# Designing a minibinder against the autoproteolytic subunit of DNA polymerase V

An exposed β-strand edge poses a two-part chemical problem. Its backbone needs hydrogen-bond partners in the right geometry, while the nonpolar side chains around it need to be covered without crowding. The target here, the autoproteolytic subunit of bacterial translesion error-prone DNA polymerase V, offers such an edge beside a surface rich in aromatic residues.

Target sequence: MHQVVNKNFQWIHPSICAGTGFPSPADDYMDHPLDWNEFLIKHPAASFTVRVMGDSMSPLIPDGALVIVDKSLTPKNGDVVVAVYNGEFTLKQYAHNRQVNYLIPYNSKFPTITVKQGDEFQIWGVVTFSVQPHR

The starting design is a 68-residue minibinder: SPLELLLRDGKLYVIDANGRVFRFDPRTRTLTPVRRENGEPEEEEAEEIKEADDEEQRALLAWFRSFQ

Structure prediction before any mutation:
């Protein structure tokens, strides 16, 4: 039985990840671990990881989560972004309607920001993943 | 040495491998050491802090300057 190696980080059913030998979890483990860095980070030179503290994106991105940010991506409507708004870093959902940018919290307890003419506004990158530790 | 980034209360913090904490100012693109609370002199310490550990500060600033 030939071992399946997935370098593209596709999720594989456990039976597909079985090794060439029958059947040993140790054989499967030794042969083909997922490379989480390659899975999570498409553009390593353009990506950085930030721990976020705060509730503006809760529960989608809860307090203490890690986010992976890619500065090479062009933001699209619905993307979560790290941005600087009037001297402050913020984590928000981005929306753009013709000439107007919005920074939208997932948590309704926080205000939506409409970026006005004259505001300082710079998107630092698009969040591609969030990772929440449970222990 | 790996840098850890922390976003809190609108501020971006950088934590170096020795546990030193800096705040990044996105307007000036500078790192400022995080101070102790309450009761310490500010003026002389602030200028010395800006000059402290130029090698690490240069590396951190070079990394941040890769951001457009």
């Amino acid at each position: 039985m030939h071992q399946v190696v997935n370098k593209n980080f596709q999720w594989i059913h456990p039976s597909i990840c079985a090794g060439t030998g029958f059947p040993s979890p140790a054989d499967d483990y030794m042969d083909h671990p997922l490379d989480w860095n390659e899975f999570l980070i498409k553009h390593p030179a353009a990506s950085f990881t930030v721990r976020v503290m705060g509730d503006s994106m809760s529960p989608l991105i809860p307090d203490g989560a890690l986010v992976i940010v890619d500065k090479s991506l062009t933001p699209k409507n619905g993307d979560v972004v790290v941005a600087v708004y009037n001297g402050e870093f913020t984590l928000k959902q981005y929306a753009h309607n013709r000439q107007v940018n919005y920074l939208i919290p997932y948590n309704s307890k926080f205000p939506t920001i409409t970026v006005k003419q004259g505001d300082e506004f710079q998107i630092w990158g698009v969040v591609t993943f969030s990772v929440q530790p449970h222990r | 040495s790996p840098l850890e980034l922390l976003l809190r209360d609108g501020k971006l913090y950088v934590i170096d491998a020795n546990g030193r904490v800096f705040r990044f100012d996105p307007r000036t693109r500078t790192l400022t050491p995080v101070r102790r609370e309450n009761g310490e002199p500010e003026e002389e310490e602030a200028e010395e802090i800006k000059e402290a550990d130029d090698e690490e500060q240069r590396a951190l600033l070079a990394w941040f300057r890769s951001f457009q």

All structures and outcomes here are a computer's predictions, not laboratory results.

In the starting complex, the binder's first strand pairs with the target's backbone at R51 and M53. The binder's sheet and loops surround the target's F89, and its C-terminal helix lies over the target's F48, K71 and W124. Each candidate is made from, and compared with, the best design so far, called the parent. Mutations are always in the binder.

## The first hairpin and its turn

Following L12→S, the target is predicted to be bound far worse than by the parent. L12, on the binder's second strand, rests against the ring of the target's F89, and with serine there the complex cannot be placed reliably. A small hydroxyl side chain probably leaves that ring poorly covered, and may also loosen the binder's own sheet.

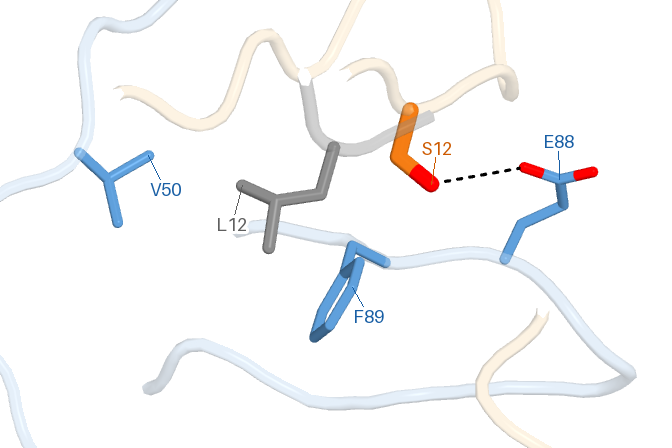
L12→S near the target's V50, E88 and F89, with the old side chain in gray, the new one in orange and target residues in blue. Here and below, any dashes link polar atoms that lie close in one sampled model; some don't hold up in repeat predictions, and the text doesn't count them.

When G10→A + F64→Y is introduced into the parent, predicted binding weakens. In the binder's turn, A10 keeps glycine's backbone hydrogen bond to the target's F89 and adds contact with its E88. In the helix, Y64 meets the target's W124 as phenylalanine does, but the binder's Q68 loses its backbone hydrogen bond to the target's Q122. The turn may need glycine's flexibility, or the new hydroxyl may fit poorly; the pair cannot be separated.

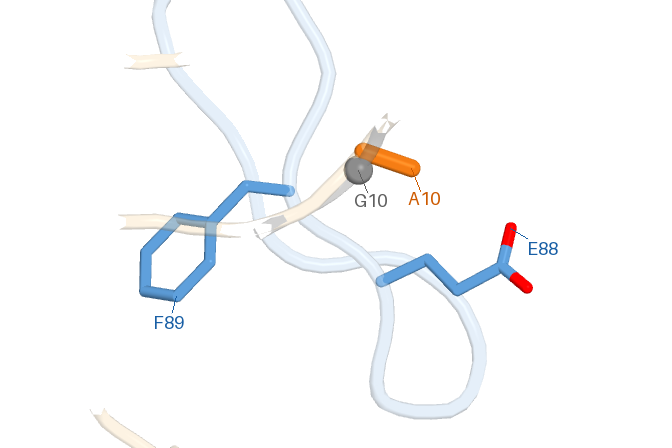
G10→A beside the target's E88 and F89.

With L7→V + G10→F in place, the binder is expected to bind worse. V7, in the first strand, preserves the pairing with the target's R51 and M53 and reaches its V50 and V52 as well as F89. F10 keeps the turn's hydrogen bond and leans against the target's E88. Contacts are gained elsewhere too, so they do not explain the decline, although the turn's glycine is again missing.

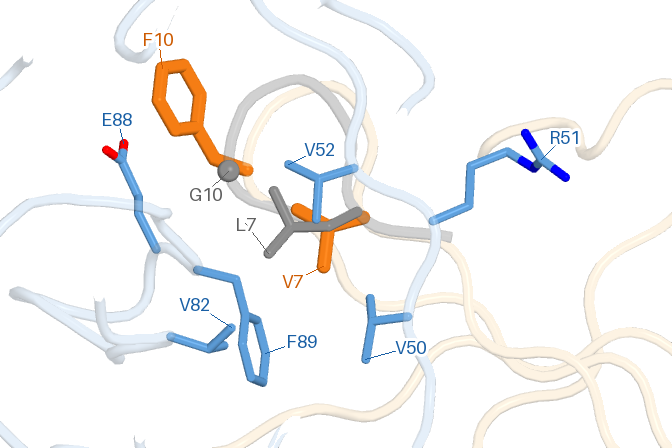
L7→V + G10→F among the target's V50, R51, V52, V82, E88 and F89.

## The paired strand

Following L6→V, the target is predicted to be bound about as well as by the parent. Leucine lies along the target's R51 and M53, whereas the shorter valine only grazes them and V50. Meanwhile the binder's E4 gains a salt bridge to the target's R51, and the hydrogen bond to its Q122 passes from the binder's Q68 to F67. Valine suits a strand, and close packing here seems dispensable. The parent keeps L6.

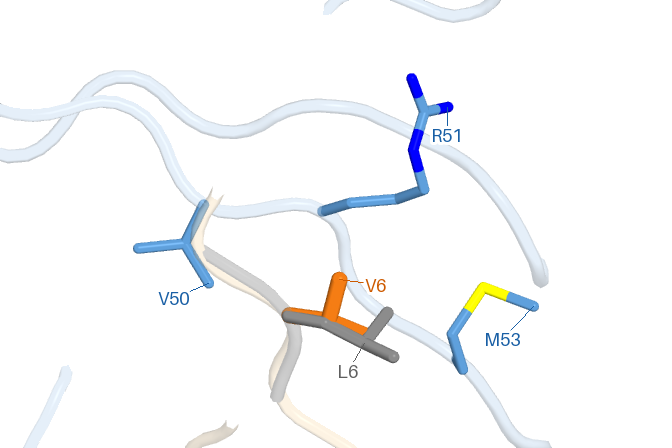
L6→V next to the target's V50, R51 and M53.

When L7→Q + R8→L is introduced, modelled binding is greatly weakened. In the parent, L7 joins the two backbones and touches the target's F89, while R8 lies against its M53. The candidate has no dependable docked arrangement. Placing a polar amide in L7's oily surroundings is a likely cost, though the change at position 8 may contribute.

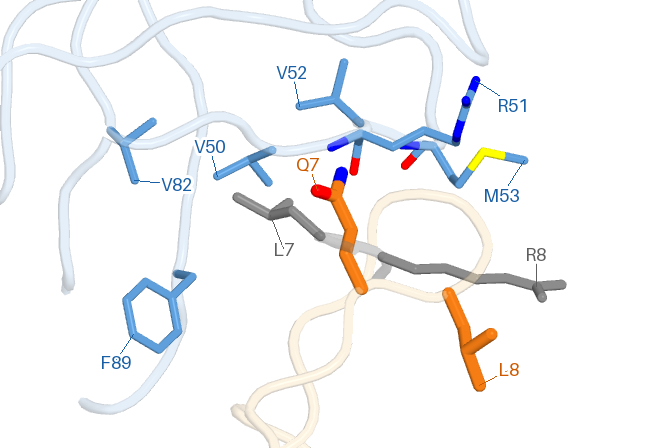
L7→Q + R8→L laid onto the parent's pose, with the target's V50, R51, V52, M53, V82 and F89.

With L7→N in place, the binder is expected to bind far worse. This single mutation is enough to leave the binding mode uncertain. Asparagine is close to leucine in size, but it is polar and a poor strand former, so it plausibly compromises both the contact with the target's F89 and the pairing with its R51 and M53.

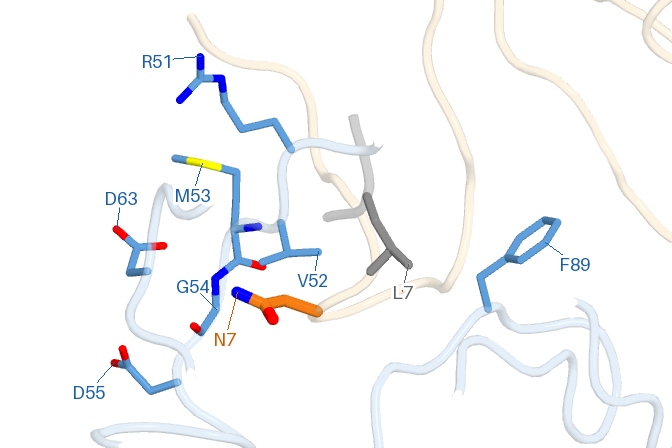
L7→N laid onto the parent's pose, near the target's R51, V52, M53 and F89.

## The end of the helix

Following S66→Q, predicted binding to the target is about the same as the parent's. Serine only brushes the target's K71, and glutamine finds no lasting partner. The binder shifts on the target without evident gain or cost, suggesting that this side chain is peripheral. S66 stays.

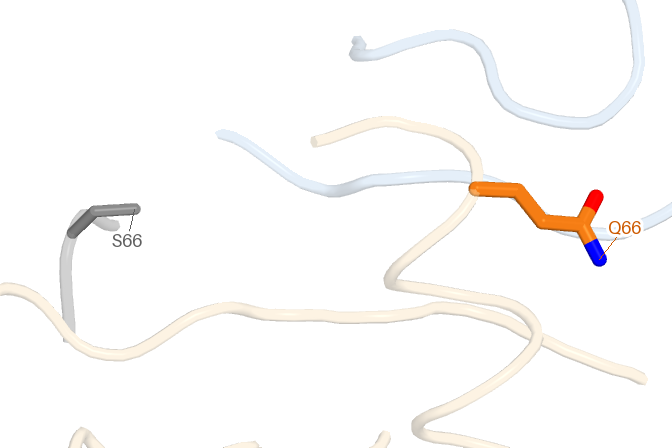
S66→Q with the parent laid onto the new pose; no target residue is close enough to be drawn.

When F67→I is introduced, computed binding is essentially unchanged. The binder's phenylalanine spans the target's F48, K71 and W124, while isoleucine gives up F48 and holds the other two. In this parent, a branched aliphatic side chain appears to cover enough of the patch. It brings no advantage, and F67 is retained.

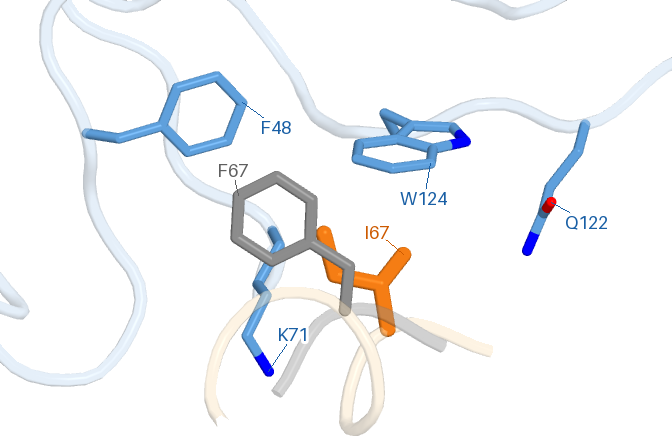
F67→I facing the target's F48, K71, Q122 and W124.

## The loops and the sheet

With G10→Y + P26→F in place, the binder is expected to bind worse. In the parent, G10 hydrogen-bonds to the backbone of the target's F89, and P26 nestles against its V84 and F89. The candidate's position is too uncertain to assign new contacts. Both mutations put large rings where small residues shape loops, so either could distort the fit.

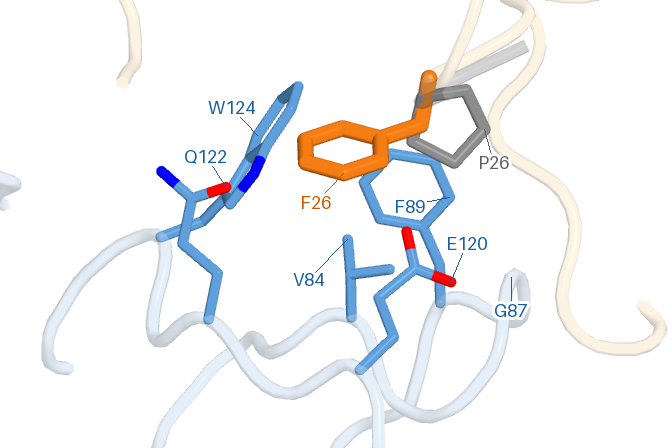
P26→F near the target's V84, G87, F89, E120, Q122 and W124.

Following L5→A + S66→M, the target is predicted to be bound worse than by the parent. A5 keeps the first strand's hydrogen bond to the target's R51 but loses leucine's contact with F48 and V50. M66 merely skims the target's P44. The binder shifts, its F67 leaves the target's K71 and W124, and its Q68 lets go of the target's Q122. Lost nonpolar cover is a reasonable explanation, but neither mutation is tested alone.

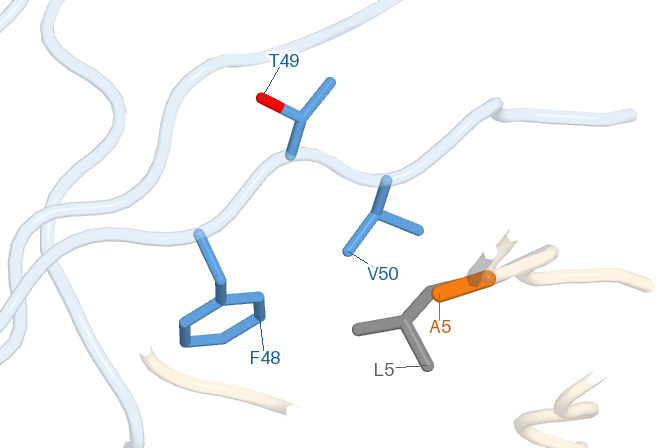
L5→A beside the target's F48, T49 and V50.

When L6→W + L7→P is introduced, predicted binding is severely weakened. The parent's leucines meet the target's R51, M53 and F89, but no trustworthy complex emerges for the candidate. Proline lacks the backbone NH used in strand pairing, which makes it the chemical suspect, though the bulky tryptophan may add to the damage.

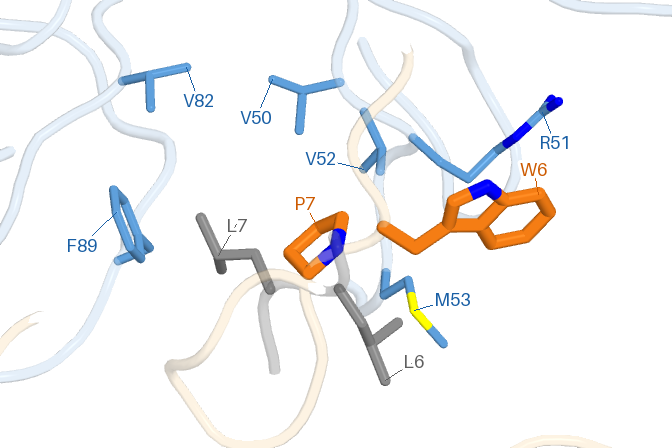
L6→W + L7→P with the target's V50, R51, V52, M53, V82 and F89.

With L7→W + R27→Q in place, the binder is expected to bind far worse. The docking is again unresolved. Tryptophan may be too large for leucine's space beside the target's F89. The binder's loop residue R27 contacts the target's N86 backbone and G87 and forms a salt bridge with its E120, which neutral glutamine cannot reproduce. Either change could be responsible.

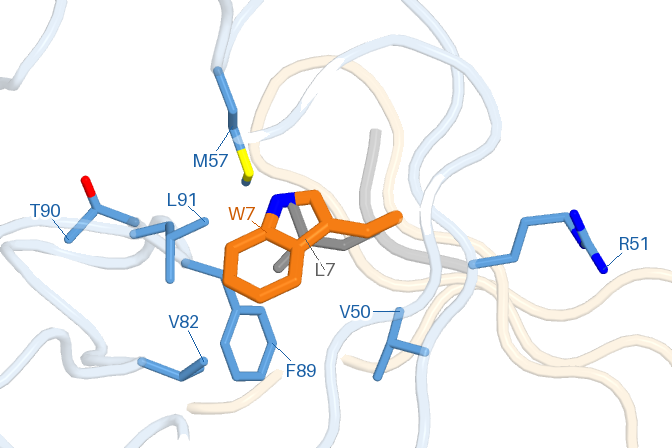
L7→W among the target's V50, R51, M57, V82, F89, T90 and L91.

## The helix and its surroundings

Following E56→A + W63→H, the target is predicted to be bound far better than by the parent. Both mutations are carried forward into a new parent. Tryptophan rests on the target's F48, whereas H63 meets its A45 and hydrogen-bonds to the backbone of its S47. The binder's F64 now reaches the target's F48, and its F67 reaches the target's A46.

The smaller, polar ring may satisfy an exposed backbone group while letting the phenylalanines settle in. Position 56 makes no persistent target contact before or after, but alanine could stabilize the helix, so the gain belongs to the pair.

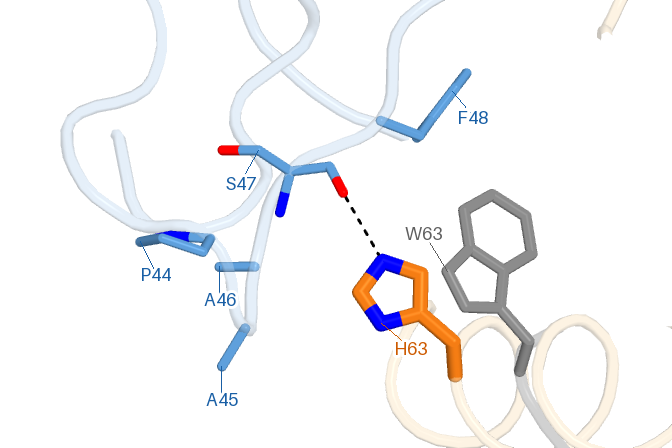
W63→H beside the target's P44, A45, A46, S47 and F48.

When L7→I + F67→L is introduced into this parent, modelled binding weakens. I7 maintains the strand pairing and adds the target's V50 to leucine's contacts with V52 and F89. L67 holds the target's F48 and K71 but loses A46, S47 and W124, and the binder's H63 releases the target's A45 and S47. The lost contacts cluster at the helix.

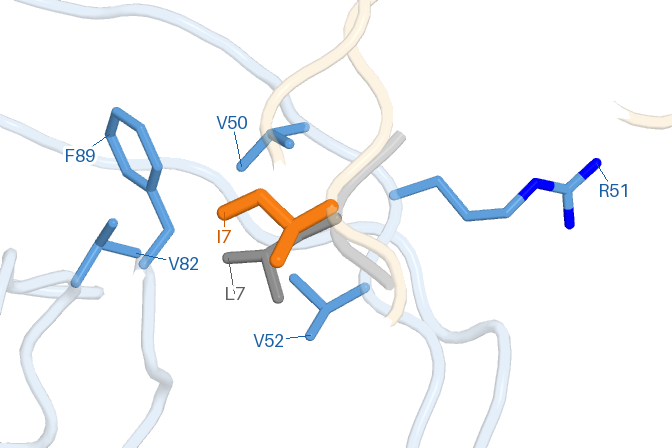
L7→I among the target's V50, R51, V52, V82 and F89.

With F67→L alone in place, the binder is expected to bind far worse. Leucine now touches just the target's K71 and W124, and the binder's H63 again loses the target's A45 and S47. This implicates L67 in the preceding decline and suggests that I7 softens it. Isoleucine is tolerated at 67 in the starting design, so either the side chain's shape matters or the H63-bearing helix depends more on the broad phenyl ring.

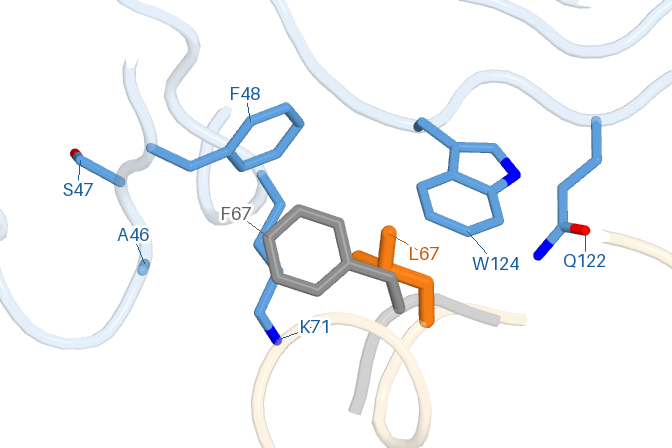
F67→L facing the target's A46, S47, F48, K71, Q122 and W124.

Following A52→P, the target is predicted to be bound better than by the parent, and this candidate becomes the parent. The binder's position 52 lies in a loop ahead of the helix, and neither residue stays in touch with the target. Contacts do not explain the gain; proline may stiffen the loop and help position the helix.

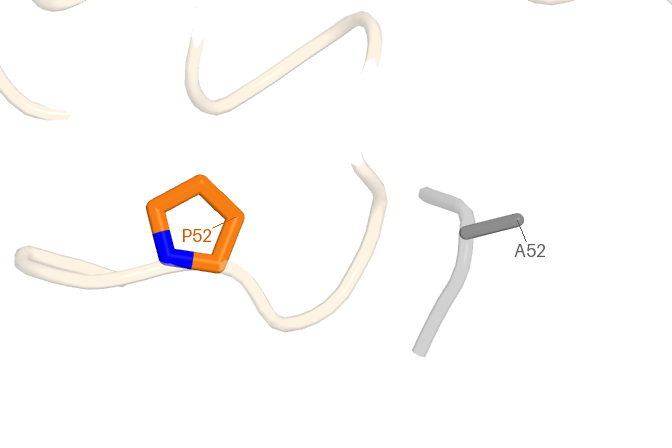
A52→P with the parent laid onto the new pose; no target residue is close enough to be drawn.

When F64→L is introduced, predicted binding weakens. Phenylalanine bridges the target's F48 and W124, while leucine retains only a glancing contact with W124. The binder's R29 also loses the target's W124, and its H63 loses the target's A46. New hydrogen bonds from the binder's S66 to the target's K71 do not compensate, probably because the aromatic patch is less well covered. F64 stays.

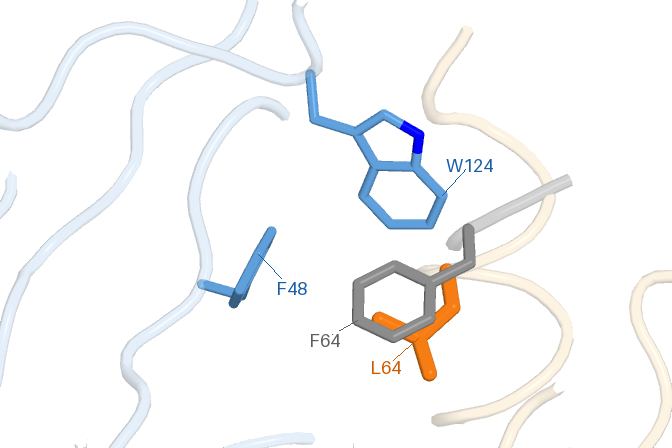
F64→L beside the target's F48 and W124.

## What this target asks of a binder

The best design carries A52→P + E56→A + W63→H. It is predicted to bind far better than the starting design, with a confidently modelled interface.

Final sequence: SPLELLLRDGKLYVIDANGRVFRFDPRTRTLTPVRRENGEPEEEEAEEIKEPDDEAQRALLAHFRSFQ

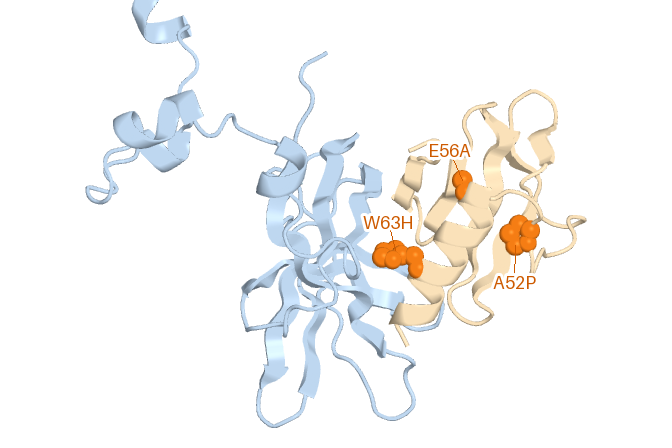
The whole final complex, with the target in pale blue, the binder in pale orange and side chains that differ from the start as orange spheres.

The predictions favor a regular strand pairing through binder positions 5 and 7 with the target's R51 and M53, and medium-sized nonpolar side chains at 7 and 12 against the target's F89. Leucine serves at both, and isoleucine may suit 7. Small polar replacements fare very poorly at both sites, as do the combinations containing glutamine, proline or tryptophan at 7. The binder's L5, G10, P26 and R27 are sensible to keep, although each is changed only alongside another mutation. Positions 6 and 66 each tolerate a conservative change.

On the helix, the predictions favor phenylalanines at 64 and 67 over the target's F48 and W124, with leucine to be avoided at either. They also favor histidine at 63, reaching the target's S47 backbone, together with alanine at 56, and proline at 52 in the loop that leads into the helix.